# A Minibinder at a Tryptophan and a Strand Edge

A tryptophan sits on a loop of our target, a 3-keto-disaccharide hydrolase domain-containing protein from Aquirufa, and a 64-residue minibinder gathers side chains around it. Every structure here is computed, and every effect on binding reflects a prediction model's assessment of the interface, not a measurement.

Target sequence: MFMKKIVLTVMIGLLACNLGFSQKGKWVELFDGKTLDGWKASERPESFRVEDGNLVVEGQRAHLYYDGAFNNHDFKDFEVQARIMTFPGANSGLYVHTDFLPGDWPKQGYEIQVNNSHTDWRRSASLYNVVDCAEVYVKDNEWYDMLVTVKGNRIVTKINGITVVDYTQPASPLRNKGQELRLIKNGTIAIQAHDPKSKVMYKSIKVRLL

Starting binder: MKRPIKVIDAVKAEPFADELMAKLLAESDGSEEGKEEAFEKFLDLIEEEAKSGGPYASAIELVR

Computed backbone of the complex, before any changes:
């Protein structure tokens, strides 16, 4: 009986260790399609709502930060995939390696642009104000997948499997004044509400550790 | 046929690109068609800057 208890304890421990270690490479949905549990809004939480299984982003400037339990909302080498629809003239963004800021535009990390027809020429999957793409890969009113891969000092952005930006951060990167914290480090993700005329929907926001 | 254009050095070229786009939008009639025409002209002028060897050419990558 003692030997059976030892084997069971080891198997339970190995299962718990395997569950913890096996989180690498597995996709985890951060948005549940029903609530904003695990998300924290800056400034104006009314700019974010859940409607018909979608995160609807529409309102005055605000940012919705992942603040949930998965990986202590702190990602280093990882991927995020979002399924997105832009409405005409909309501007939004997906931040990586950021940190909660109660007001203003986020100061830390990279903003991956969401913009297919806004007056800003910087289009979807740009690394905003670092490496910007002017090409439009997808239409408004259509669902598309955006994939962001952050590993080591490299960020790759893709729209529907097509690479848009492949960027390696140099040792001493140049940044616009006030944007010096646009750096690869570690942190959470955030979703931008830009302005009331910028309606965007997110059907899925999932991450996997690398 | 659109030509993919990337701005590699945002510090050097982004003010030029922002000023150009603002000018083209101001010259448009403000309709959605006018904004699309302004953006297409913006792309043509950015491509021309990259090809002509102008002061911002090294900051602009033309991707095909």
């Amino acid at each position: 009986m003692f030997m059976k208890k030892i084997v069971l304890t080891v198997m339970i421990g190995l299962l718990a260790c395997n569950l913890g270690f096996s989180q690498k490479g597995k996709w985890v949905e951060l948005f549940d399609g029903k609530t904003l549990d695990g998300w924290k809004a800056s400034e104006r939480p009314e700019s974010f709502r859940v409607e018909d299984g979608n995160l609807v982003v529409e309102g005055q400037r605000a940012h919705l930060y992942y603040d949930g339990a998965f990986n202590n909302h702190d990602f280093k080498d990882f991927e995020v995939q979002a399924r997105i629809m832009t409405f005409p003239g909309a501007n939004s963004g997906l931040y990586v390696h950021t940190d909660f800021l109660p007001g203003d535009w986020p100061k830390q990390g990279y903003e991956i642009q969401v913009n297919n027809s806004h007056t800003d020429w910087r289009r979807s999957a740009s690394l905003y104000n670092v490496v910007d793409c002017a090409e439009v890969y997808v239409k408004d009113n259509e669902w598309y997948d955006m994939l962001v891969t952050v590993k080591g000092n490299r960020i790759v952005t893709k729209i529907n499997g097509i690479t848009v930006v492949d960027y390696t951060q140099p040792a001493s990167p140049l940044r616009n004044k006030g944007q010096e914290l646009r750096l690869i480090k570690n942190g959470t993700i955030a979703i931008q509400a830009h302005d009331p005329k910028s309606k965007v929907m997110y059907k899925s926001i999932k991450v996997r550790l690398l | 046929m659109k030509r993919p254009i990337k701005v590699i050095d945002a510090v050097k070229a982004e003010p030029f690109a922002d000023e150009l786009m603002a000018k083209l939008l101001a010259e448009s009639d403000g309709s959605e068609e006018g904004k699309e025409e302004a953006f297409e002209k913006f792309l043509d002028l950015i491509e021309e800057e990259a090809k002509s060897g102008g002061p911002y050419a090294s900051a602009i990558e033309l991707v095909r």

That tryptophan is W121; residues numbered above 100 are the target's, and the rest are the binder's. W121 meets V7 from the binder's first strand, E14, A17, D18 and M21 from its first helix, and F39 and F42 from its second. Nearby, I5 and V7 form backbone hydrogen bonds with A134 and D132 along a target strand edge.

Each mutant is built from, and compared with, the baseline, meaning the best design so far.

## The helices and the tryptophan loop

Q: In the first helix, E14 lies against W121 and D132 and forms a salt bridge with R122, while L25 touches T119. What happens with E14I and L25A?

A: The modelled interaction gets much weaker, and the binder cannot be placed reliably. Losing a salt bridge and shortening a packing side chain may both contribute.

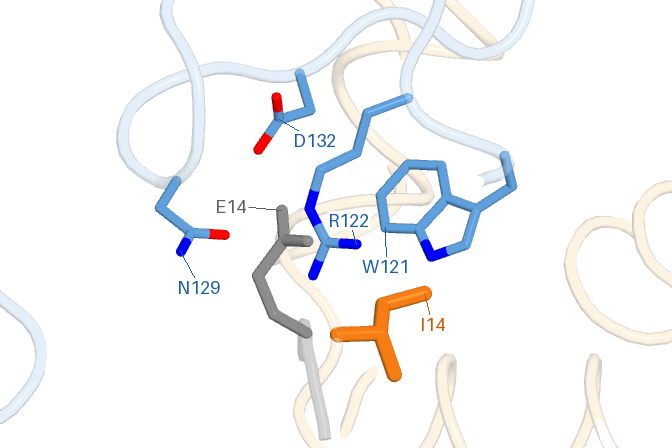
E14I laid onto the starting pose near W121, R122 and D132, with the old side chain gray, the new one orange and target residues blue. Throughout, dashed lines are the polar contacts of just the one model drawn; the text goes by what most predictions agree on, which may be fewer bonds.

Q: On the strand, K6 touches C133 and hydrogen-bonds to the V164 backbone; in the second helix, F39 rests on W121 and R123. How do K6R and F39Y fare?

A: This mutant is more likely to bind, by the model, and becomes the baseline. R6 keeps the V164 bond, Y39 trades W121 contact for a hydrogen bond to the A134 backbone, and I5 and L43 settle against A134. The added hydroxyl may anchor the helix, though either replacement could be responsible.

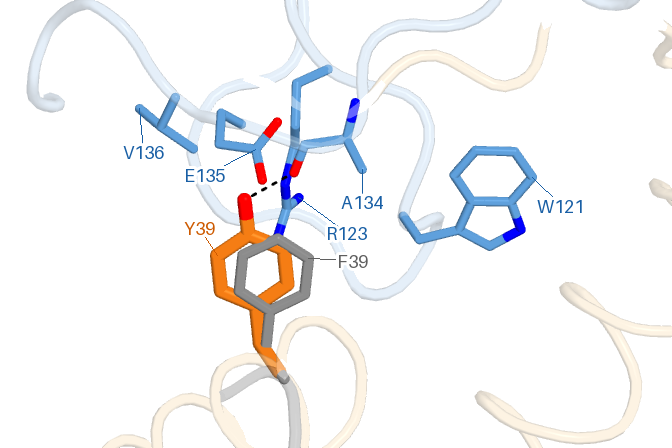
F39Y beside target residues W121, R123 and A134.

## The strand edge and its neighboring helices

Q: R3, in a loop, only grazes E135, and P4, on the strand, now leans on Y137. What follows from R3H and P4R?

A: The modelled interaction gets stronger, and both replacements carry forward. H3 and R4 keep the same partners, while R6 gains a hydrogen bond to Y137 and contact with V164. Removing proline's backbone constraint perhaps lets the strand sit better.

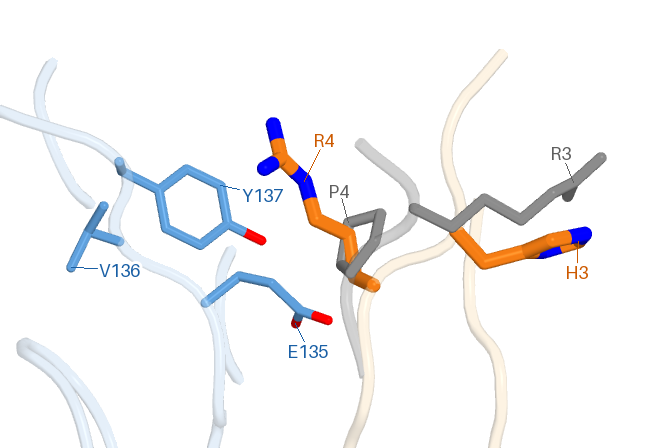
P4R and R3H near target residues E135 and Y137.

Q: In the second helix, F42 presses against W121, and L43 against A134 and E135. What about F42H with L43Q?

A: By the model, binding becomes less likely. H42 still meets W121, and Q43 bonds to the A134 backbone, but Y39 switches from that backbone to those of S117 and H118, and R6 loses its Y137 bond. The new polar contacts apparently do not repay what is displaced.

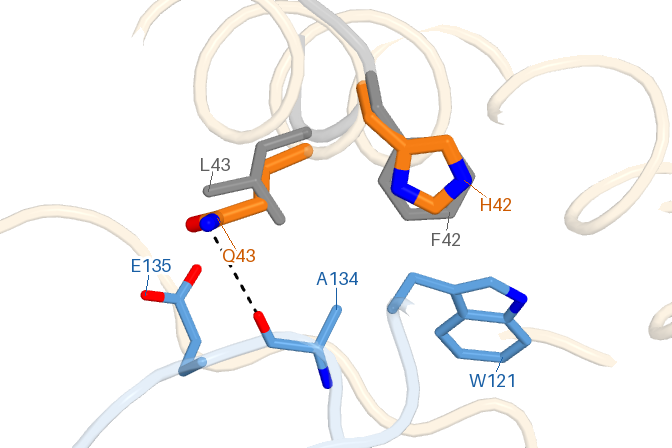
L43Q and F42H with target residues W121, A134 and E135.

Q: M21 and F42 reach W121 from different helices. What do M21G and F42Y do?

A: They leave the modelled interaction far weaker, with no dependable arrangement of the complex. Glycine removes a nonpolar side chain and tends to loosen helices, a plausible cause, although tyrosine's hydroxyl could also fit poorly.

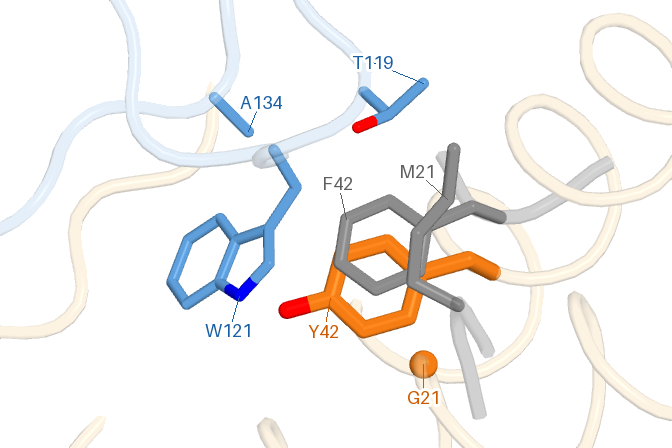
F42Y and M21G around target residues T119, W121 and A134.

Q: R4 rests on Y137, and L43 on A134 and E135. Where do R4E and L43S take us?

A: To a mutant much less likely to bind, by the model. E4 touches E135 and hydrogen-bonds to Y137, but S43 has no lasting contact, and V11 loses N176. Serine is probably too small to replace leucine, and E4 may be repelled by E135.

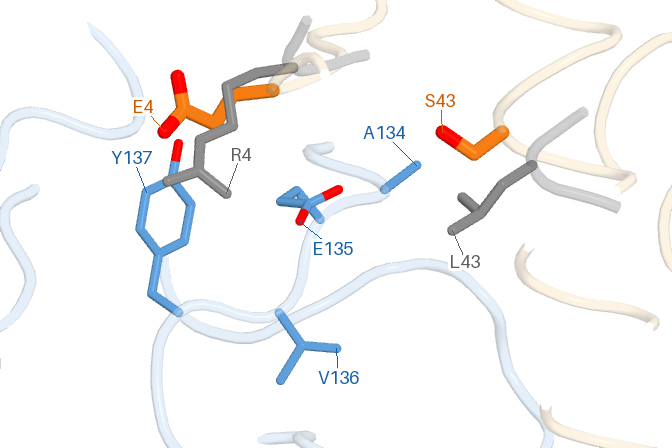
R4E and L43S beside target residues A134, E135 and Y137.

Q: I5 lies against A134 and E135, bonding to both through its backbone, and A17 touches W121. What comes of I5L and A17K?

A: The modelled interaction weakens sharply. L5 keeps only the E135 bond, and R6 loses its packing against V164. K17 still touches W121 and forms a salt bridge with D132, but approaches the positive R122. Disturbed strand pairing and charge repulsion are both reasonable suspects.

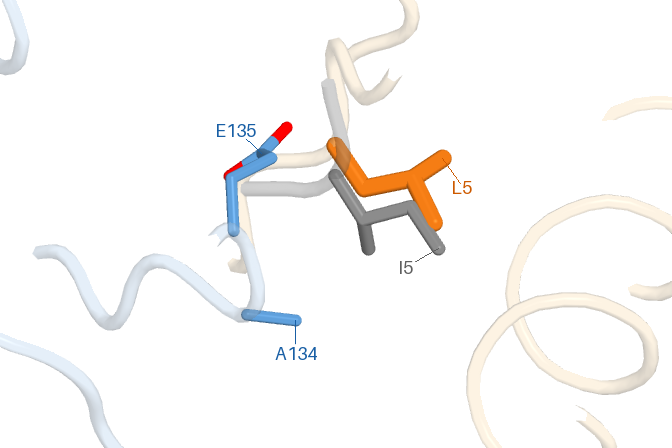
I5L alongside target residues A134 and E135.

Q: In the second helix, K35 just brushes T119, while L43 covers A134 and E135. How does K35T with L43H compare?

A: The predicted interaction is weaker. T35 makes no stable contact, H43 hydrogen-bonds to E135, and R4 and Y39 gain bonds too. However, I5 loses its backbone pairing with A134, which may matter more than those additions.

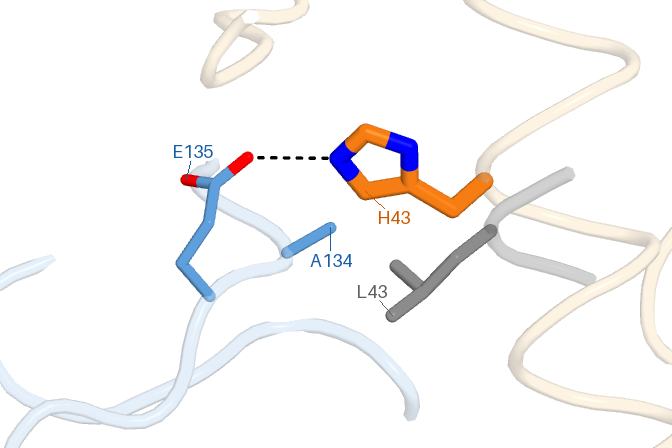
L43H next to target residues A134 and E135.

Q: R6 touches C133 and V164 and bonds to Y137 and the V164 backbone. D18 hydrogen-bonds to W121 and pairs its charge with R122. What results from R6I and D18I?

A: Binding is far less likely in the model. I6 retains only C133, and I18 hardly reaches W121 or R122. Isoleucine's side chain offers neither charge nor hydrogen bonds, which probably explains the loss, though we cannot divide the blame.

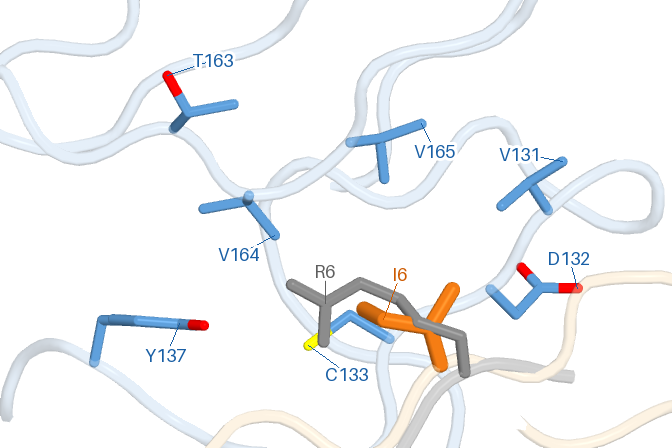
R6I among target residues C133, Y137 and V164.

## The N129 and V130 patch

Q: In the first helix, A10 sits on N129 and V130. E14 touches W121 and pairs with R122, close to the negative D132. What is the effect of A10P and E14S?

A: The modelled interaction strengthens, making this the new baseline. P10 keeps both contacts, S14 hydrogen-bonds to R122 and N129, and R4 exchanges packing against Y137 for a hydrogen bond. Serine plausibly engages R122 without being repelled by D132, and proline may steady the start of the helix.

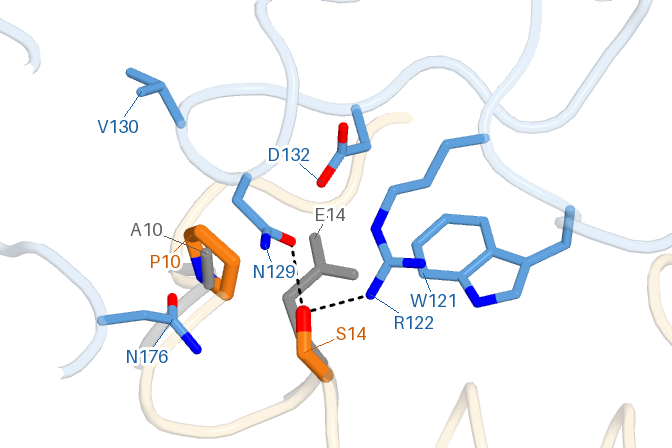
E14S and A10P near target residues R122, N129, V130 and D132.

Q: P10 rests on N129 and V130, whereas L62, in the second strand, has no regular target partner. What happens with P10H and L62F?

A: By the model, this mutant is much less likely to bind. H10 adds a hydrogen bond to N129, and F62 stays uninvolved. Backbone pairing with A134 passes from I5 to R6, and R4 loses E135 and Y137, suggesting that the strand slips out of register.

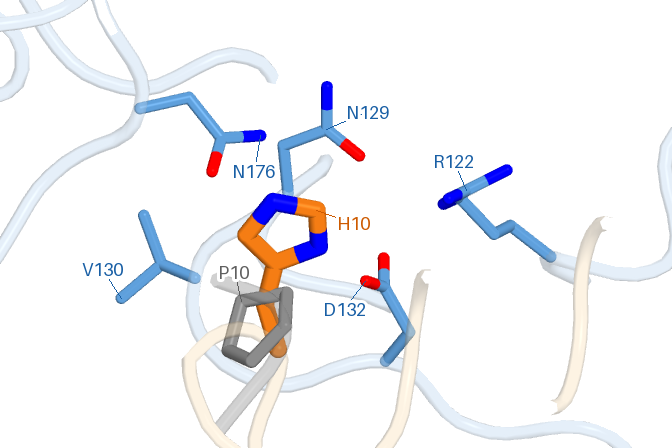
P10H with target residues R122, N129 and V130.

Q: P10 meets N129 and V130; Y39 touches R123 and bonds to the A134 backbone. What if P10A and Y39F restore the starting residues?

A: The modelled interaction gets weaker. A10 holds the same contacts, while F39 returns to W121 without the A134 bond. So the proline, the hydroxyl or both appear to contribute.

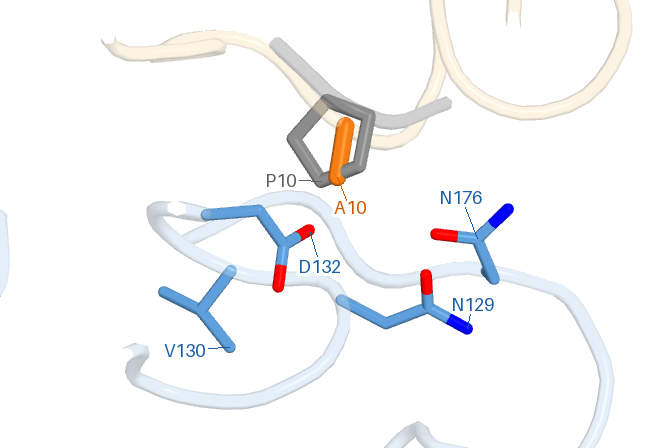
P10A beside target residues N129 and V130.

Q: With P10 on that same patch and S14 bonding to R122 and N129, how do P10V and S14A turn out?

A: Predicted binding weakens. V10 preserves the packing, but A14 only skims R122, and R6 loses its links to E135 and Y137. The missing serine hydroxyl is a likely factor, though valine may contribute.

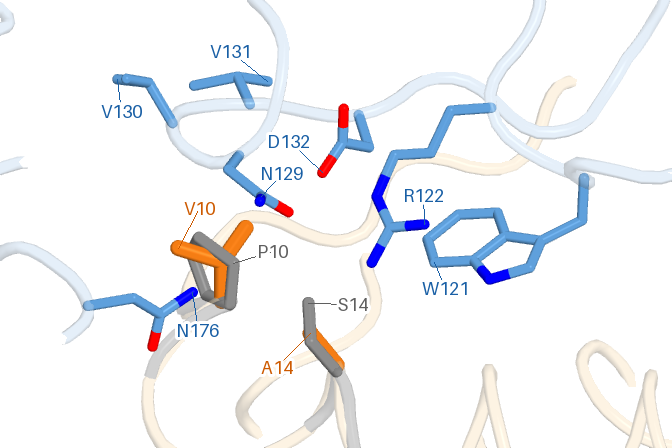
P10V and S14A near target residues R122, N129 and V130.

Q: P10 contacts N129 and V130, and L43 now rests on A134 alone. What does P10H do alongside L43Y?

A: The pair makes binding less likely, by the model. H10 bonds to the N129 and V130 backbones, and Y43 reaches A134 and E135. Yet S14 loses N129, V11 loses R175, and R6 no longer packs against V164. The larger rings may nudge their neighbors out of place.

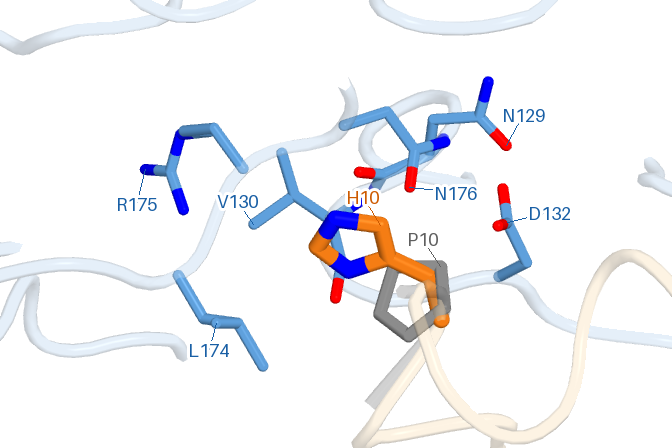
P10H among target residues N129, V130 and R175.

## Where the strand meets the tryptophan

Q: V7 touches W121 and pairs with the D132 backbone, while A59, in a loop, has no persistent target contact. What do V7I and A59V bring?

A: A much weaker modelled interaction. I7 keeps both contacts and V59 gains none, but I5 loses its E135 bond, and R6 its links to E135 and Y137. Contacts at the replaced positions do not explain this; extra bulk might shift the strand or strain the fold.

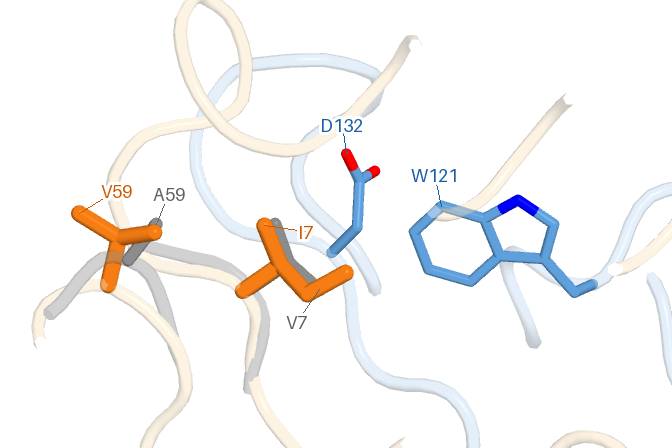
V7I and A59V, with target residues W121 and D132.

## The whole interface

The best design carries R3H, P4R, K6R, A10P, E14S and F39Y. The model places it confidently and finds it far more likely to bind than the starting binder.

Final binder: MKHRIRVIDPVKASPFADELMAKLLAESDGSEEGKEEAYEKFLDLIEEEAKSGGPYASAIELVR

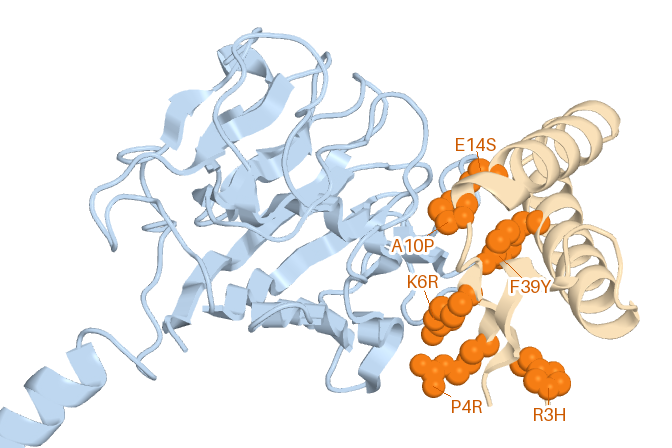
The final complex, with the target pale blue, the binder pale orange and side chains that differ from the start as orange spheres.

What does this target want? Replacements always come in pairs here, so preferences at single positions remain inferences.

Around W121, the predictions favor a nonpolar cradle of V7, a small A17, M21 and F42, with an acidic D18 engaging both W121 and R122. Position 14, near the oppositely charged R122 and D132, seems best served by a small, neutral hydrogen-bonding residue such as serine. A compact proline suits position 10, beside V11, which meets the loop from L174 to N176.

Along the strand edge, they favor backbone pairing through I5 and V7, with long, positive arginines at 4 and 6 near E135 and Y137. From the second helix, they favor tyrosine at 39 to bond to the A134 backbone and leucine at 43 to lie against that residue.

They discourage stripping the cradle, putting purely nonpolar side chains at 6, 14 or 18, and adding positive charge at 17 or negative charge at 4. Polar residues at 43 and extra bulk at 7 or 10 also accompany weaker predicted binding. A new hydrogen bond is worth judging by what it displaces.